# Minibinder recognition of a bacterial proline-tRNA ligase domain

The target is a bacterial proline-tRNA ligase class II C-terminal domain-containing protein.

Target sequence: MPERLDAFQAQLLEDAIARREQNSYRGVETIGELAEILDGSGGYVYTGWSGDPAVEERIKEETKGTLRCIPGEEFRSAEAPTKCIGGEGDATMEVVWARAY

Starting minibinder: SSSGYALVIFFLASDGKYQEVHSEPIPKGKVEELVEKIRKKAEELGLEVDVMEGKLYDKAIIMVTLYAPSEEEVKKAEEIMEMVREVLS

Computed backbone of the complex, before any changes:
Amino acid sequence: MPERLDAFQAQLLEDAIARREQNSYRGVETIGELAEILDGSGGYVYTGWSGDPAVEERIKEETKGTLRCIPGEEFRSAEAPTKCIGGEGDATMEVVWARAY
Amino acid sequence: SSSGYALVIFFLASDGKYQEVHSEPIPKGKVEELVEKIRKKAEELGLEVDVMEGKLYDKAIIMVTLYAPSEEEVKKAEEIMEMVREVLS
Repeated sequence: MPERLDAFQAQLLEDAIARREQNSYRGVETIGELAEILDGSGGYVYTGWSGDPAVEERIKEETKGTLRCIPGEEFRSAEAPTKCIGGEGDATMEVVWARAY
Repeated sequence: SSSGYALVIFFLASDGKYQEVHSEPIPKGKVEELVEKIRKKAEELGLEVDVMEGKLYDKAIIMVTLYAPSEEEVKKAEEIMEMVREVLS
């Protein structure tokens, strides 16, 4: 039954994507917003970043969040961030933050 | 070389615990094999897993999420993390 298998596999893929997005927070622009997410539910927080290590260190100090990766193309936000987290300059990349508890 | 992968295992538990496994850089072909072992073990245990690919500086990154909202599922996730430590040791 190829069509039934394809529909079942498509549903499994849809469910996995939905679960990932429940664990993902996109369009996050402020360190306060990042901190609220990490203090609450936790998960993967997507922001713009200028590449400035001072911003990375400030986030670690203020939120305990650490830089995890520049996500691959299929994982990136549909709309690329244009500003670095915290509003200090332009984003040169999108990055993912998370906190180890 | 700087072309290896850092493996990070992250799971969500009902008590808010999160564990992270770091690995030494490994060849890309070995990373695919490891991810396959993680997926197979998770399926065997009935544990949901997600894999995200990315990079950080000069390293490829594979982020593996183990969804473990209950104490029973946390124990299953720990079996997977122990397997990963053994493979990487």

All structures, and all gains, losses and ties described here, are computed rather than measured.

## E20->F/D50->E/K55->M/Y67->R

This candidate is predicted to be strongly deleterious relative to the starting design, which serves as the template, the best design so far. No reliable binding mode emerges. In the template, binder E20 and D50 form salt bridges with target R68 and R20, while binder K55 and Y67 lie against target I70 and R19. Phenylalanine offers R68 no hydrogen-bonding partner, and the new arginine may repel R19, but neither effect is isolated.

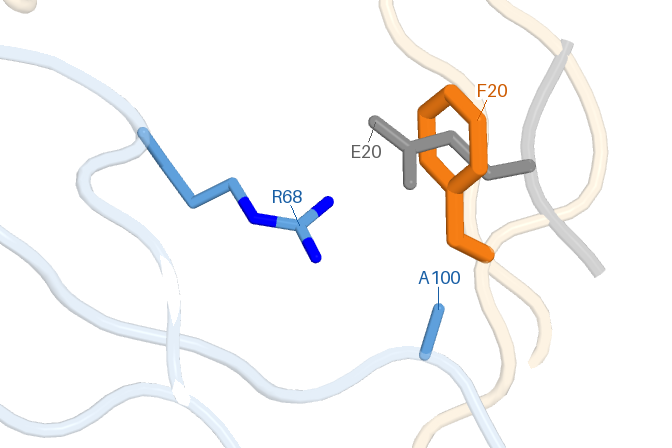
E20->F overlaid on the template's pose near target R68 and A100, with the old side chain gray, the new one orange and target residues blue. Only one of the repeated predictions is pictured each time, with dashes for its possible hydrogen bonds; a bond that most other predictions lack is treated as absent in the text.

## G16->V/Y18->W/D50->K/V51->I

These replacements rank far worse, and the binder cannot be placed with confidence. Its G16, Y18 and V51 have little or no contact in the template. Charge reversal at binder position 50, on strand 3, is a plausible liability, since lysine would face target R20.

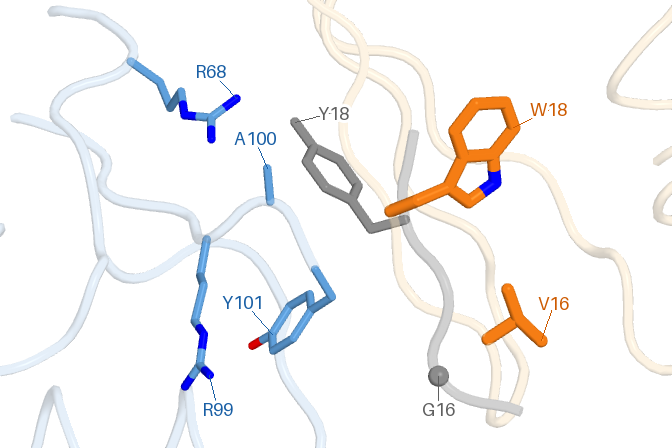
Y18->W and G16->V overlaid on the template's pose, with target R68, R99, A100 and Y101.

## E20->K/M52->F/Y57->F

Binding is predicted to diminish sharply, leaving no dependable pose. Lysine would bring a positive charge to target R68, and F57 lacks the hydroxyl that can bond to target E56. A rigid ring may also fit poorly where binder M52 nestles against target F75 and V96.

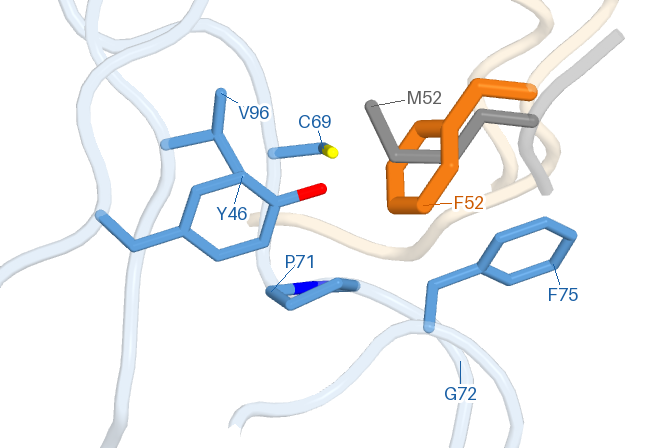
M52->F overlaid on the template's pose, with target Y46, C69, F75 and V96.

## E53->Q/L56->V/Y67->F

The combination is predicted to be very harmful, with an uncertain pose. Binder E53 bonds to target G72 through its backbone, which glutamine could also do. Shortening binder L56 might loosen its contact with target L67 and C69, but the contacts establish no cause.

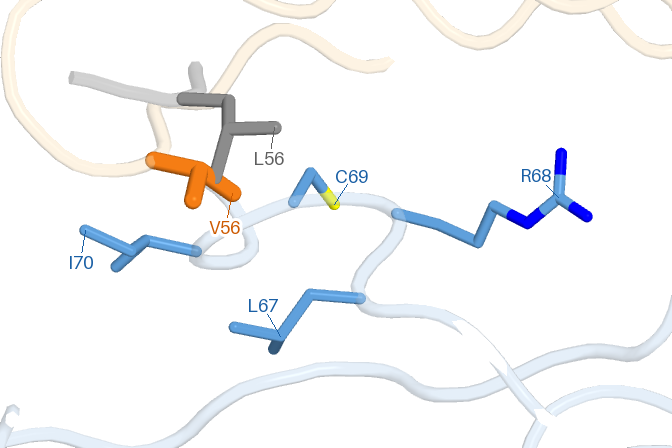
L56->V beside target L67, R68, C69 and I70.

## F10->M/E48->K/K55->F/I61->F

This candidate ranks much worse, and its pose shifts. Binder position 10 remains out of contact, F55 keeps the backbone bond to target I70, and F61 reaches target R68 as well as C69. The clearest loss is in a binder loop, where K48 gives up the salt bridge to target R19 and finds no other partner, probably because like charges repel.

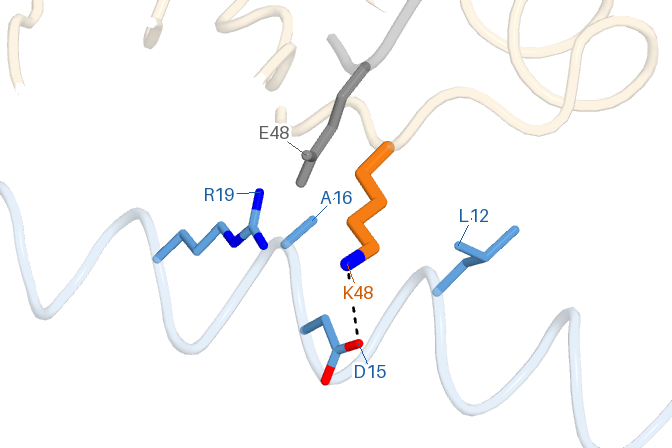
E48->K near target L12, D15, A16 and R19.

## F10->Q/E20->Y/M52->V/E53->M

A large reduction in affinity is expected. Binder Q10 gains a hydrogen bond to target Y44, and M53 preserves the backbone bond to target G72. However, binder Y20 abandons target R68, and the shorter V52 touches target F75 but not V96. These losses may outweigh the new bond.

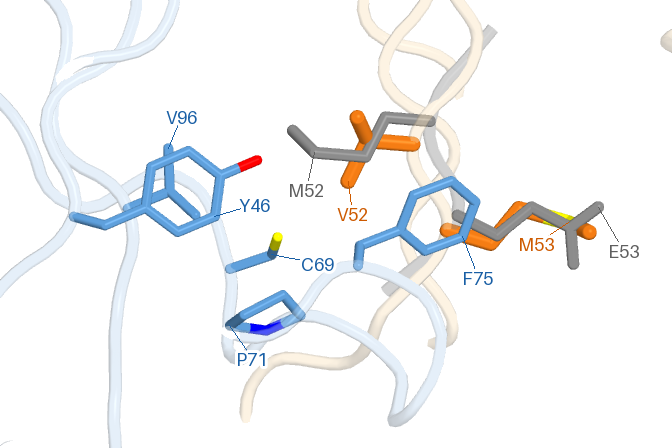
M52->V and E53->M with target Y46, C69, P71, F75 and V96.

## Y18->M

This single replacement is predicted to be beneficial and becomes the template. On binder strand 2, tyrosine only grazes target R99 and Y101. Methionine settles against target G43 and Y44, and its backbone bonds to that of Y101. A slender, flexible side chain apparently lets the strand seat more closely. Binder M52 also exchanges contact with target V96 for R20.

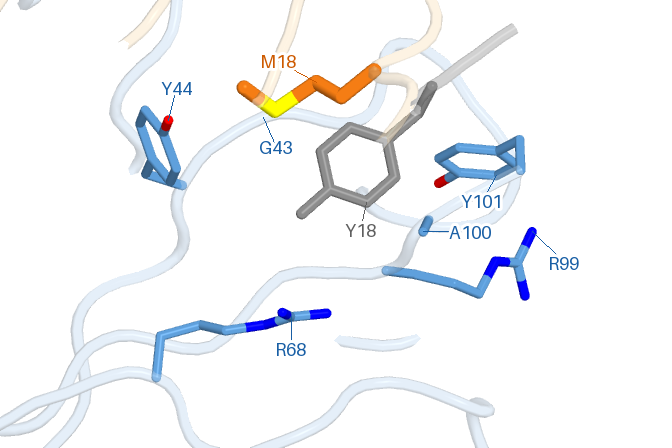
Y18->M with target G43, Y44, R68, R99, A100 and Y101.

## I9->H/F11->Y/K55->E

Together these replacements are predicted to boost binding, and all are carried forward. Binder I9 and F11, on strand 1, have no persistent contacts. Now H9 leans on target R68, while Y11 rests against target Y44 and A98 and hydrogen-bonds to R68 and the R99 backbone. The added hydroxyl plausibly anchors the ring, although credit cannot be divided. Binder E55 loses its packing against target I70 but keeps the backbone bond. Elsewhere, binder E20 gains a bond to the target Y101 backbone, and binder Y57 meets target W49.

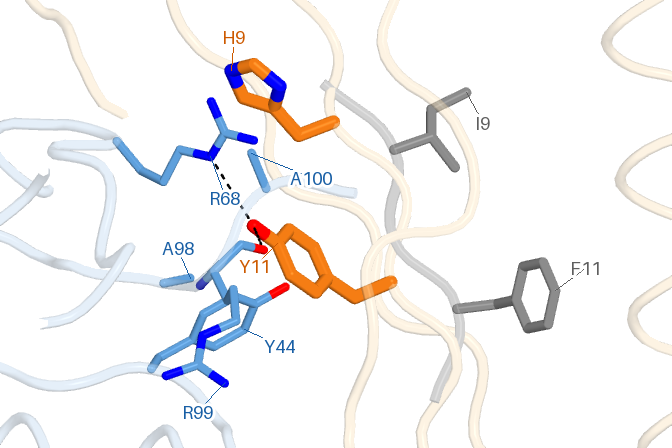
F11->Y and I9->H with target Y44, R68, A98, R99 and A100.

## K17->H/E20->V/M52->W/M63->F

The candidate ranks far below the template. Binder H17 reaches target R99 and Y101, W52 extends its contacts to target R20 and C69, and F63 trades target Y44 for C69. Yet binder V20 cannot pair with target R68, H9 loses that arginine too, and Y11 and M18 lose their bonds to the target backbone. The added bulk seems a poor exchange for this polar network.

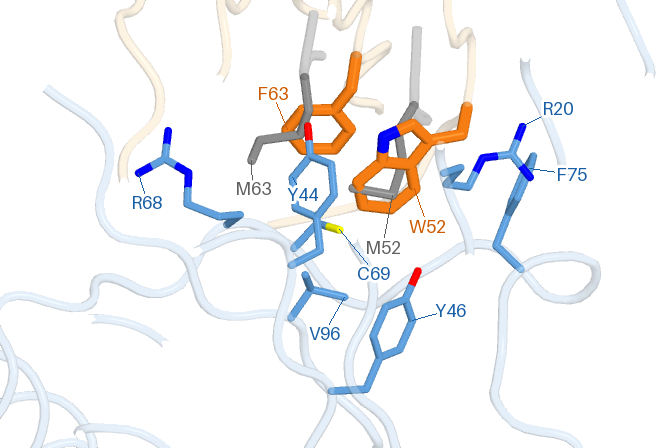
M52->W and M63->F with target R20, Y44, R68, C69, F75 and V96.

## A13->V/E53->A/Y67->F/P69->E

This set is expected to enhance affinity and is adopted as the template. Binder V13 presses against target N23, which alanine only brushes. On strand 4, binder F67 spreads across target A16, R19 and R20, where tyrosine contacts just R19. Loop residue E69, unlike the proline it replaces, forms a salt bridge with target R19, and binder A53 retains the backbone bond to target G72.

Binder E43 also gains a hydrogen bond to target Q9, though binder E48 approaches the like-charged target D15. Better coverage of this target helix probably explains the gain. Y67->F also occurs in an earlier, much poorer candidate, so it cannot be judged apart from its companions.

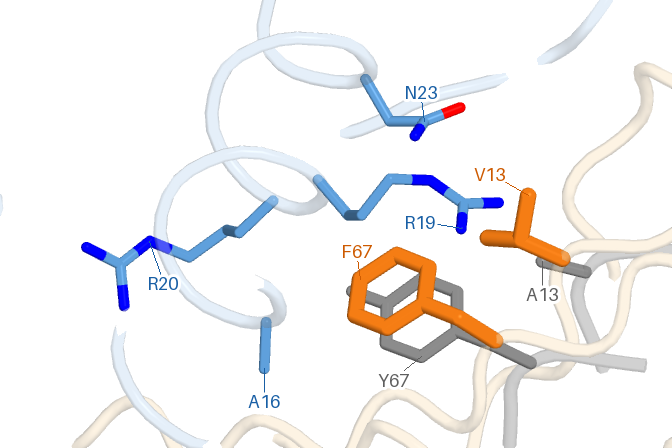
Y67->F and A13->V against target A16, R19, R20 and N23.

## E43->R

The replacement is predicted to be neutral, and the template stands. Arginine on binder helix 1 still touches target Q9 but loses glutamate's hydrogen bond to it. Neither that bond nor the sign of the charge appears to matter much.

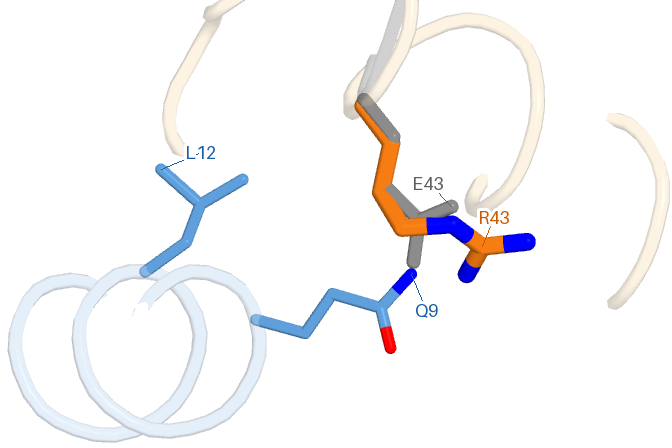
E43->R near target Q9 and L12.

## M18->H/E20->M/M52->Y

These changes are predicted to be strongly deleterious. Binder H18 keeps methionine's contacts, which in this template include a backbone bond to target S41, and adds target N23. Binder Y52 gains a hydrogen bond to target Y46. However, binder M20 merely lies against target R68 and A100, without the salt bridge or the bond to Y101, and binder Y11 loses its bond to target R99. Weakened hydrogen bonding here is a likely contributor.

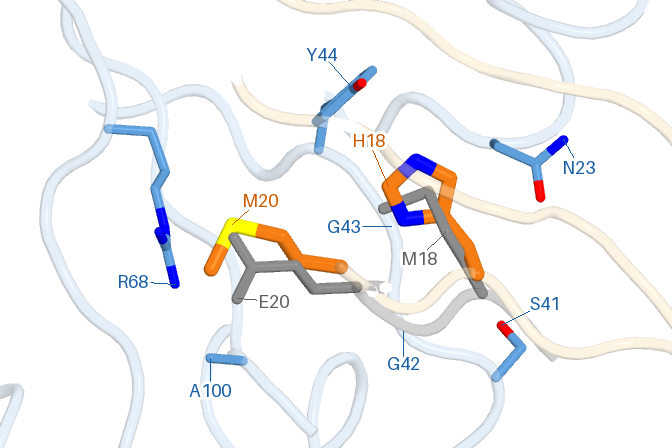
M18->H and E20->M with target N23, S41, G43, Y44, R68 and A100.

## G54->I

This replacement alone is predicted to diminish binding severely, and no credible pose remains. Binder G54 only skims target C69 through G72, but it sits between the residues that join strand 3 to the target backbone. A branched side chain probably has no room there and pries the chains apart.

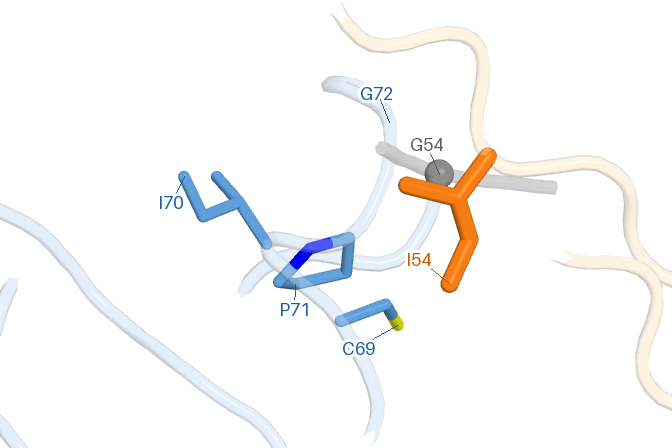
G54->I overlaid on the template's pose, with target C69, I70, P71 and G72.

## E20->Q

Glutamine is predicted to be harmless but brings no gain, so E20 stays. The salt bridge to target R68 becomes a hydrogen bond, and the bond to the target backbone moves from Y101 to A100. Binder E43 also loses its bond to target Q9. The tie suggests that position 20 needs a hydrogen-bond acceptor for R68 more than a negative charge, consistent with the poor ranking of candidates carrying F, K, Y, V or M there.

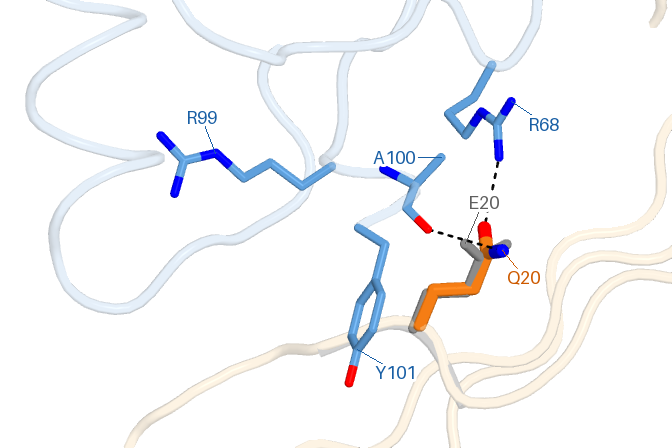
E20->Q with target R68, R99, A100 and Y101.

## Y11->N

Asparagine ranks worse than the template's tyrosine. It touches and hydrogen-bonds to target Y44 but loses target R68, A98 and R99. Polarity alone seems insufficient at this binder position, where a ring can both fill space and carry a hydroxyl to more distant partners.

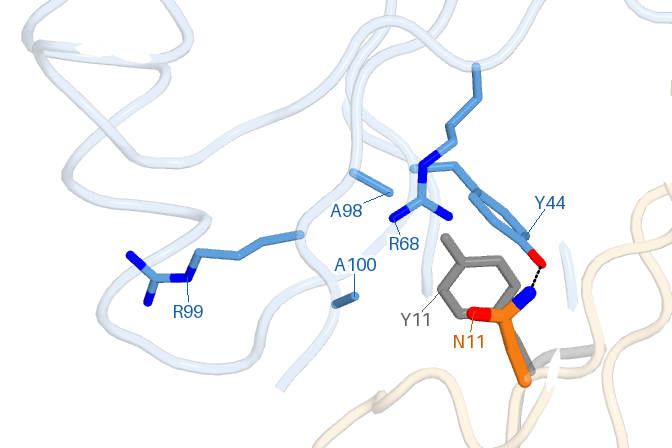
Y11->N with target Y44, R68, A98, R99 and A100.

## E43->P/G46->F/D50->N

This candidate is predicted to be highly harmful, and its placement is unresolved. Proline may distort binder helix 1 near target Q9, while phenylalanine replaces a loop glycine that barely reaches target F8 and L12. Binder N50 would give up the salt bridge to target R20. Any of these could contribute.

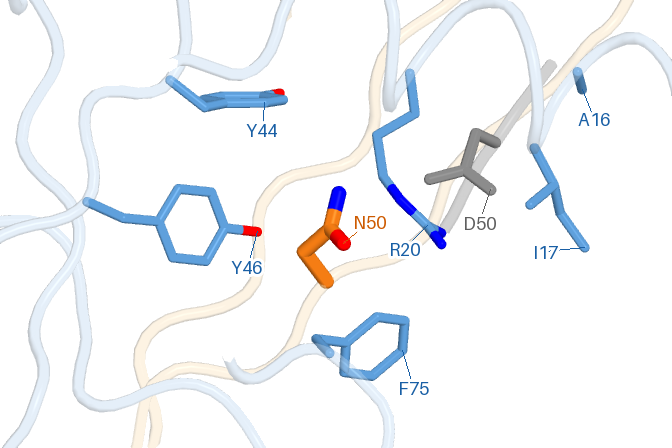
D50->N overlaid on the template's pose, with target A16, I17, R20 and Y44.

## The resulting design

The best design combines Y18->M, I9->H/F11->Y/K55->E and A13->V/E53->A/Y67->F/P69->E. It ranks far better than the start, with a confidently predicted interface.

Final sequence: SSSGYALVHFYLVSDGKMQEVHSEPIPKGKVEELVEKIRKKAEELGLEVDVMAGELYDKAIIMVTLFAESEEEVKKAEEIMEMVREVLS

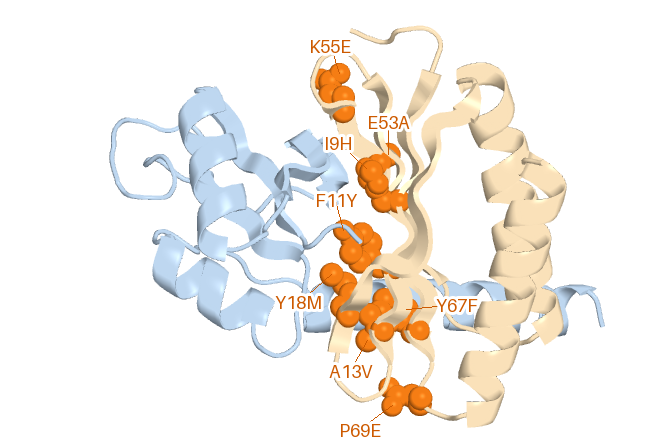
The final complex, with the target pale blue, the binder pale orange and side chains that differ from the start as orange spheres.

## What the target asks of a binder

Around target Y44, R68 and the C-terminal tail, the predictions favor tyrosine at binder position 11, a flexible methionine at 18, and glutamate or glutamine at 20. Binder H9, M63 and T65 complete this patch.

Along target I70 to G72, they favor close backbone pairing, with glycine at binder position 54. Positions 53 and 55 bond through the main chain and appear more permissive. Nearby, binder M52, L56 and I61 supply nonpolar contact, and Y57 bonds to target E56.

Facing target R19 and R20, the preferred design places acidic residues at binder positions 48, 50 and 69, with nonpolar F67 and V13 against the same helix. Position 43 tolerates either charge.

The predictions argue most directly against a bulky residue at binder position 54 and asparagine at 11. Positive charges facing the target's arginines, hydrophobic residues at 20, and any tested replacement of D50 or M52 are also best avoided, although that evidence comes only from combined changes.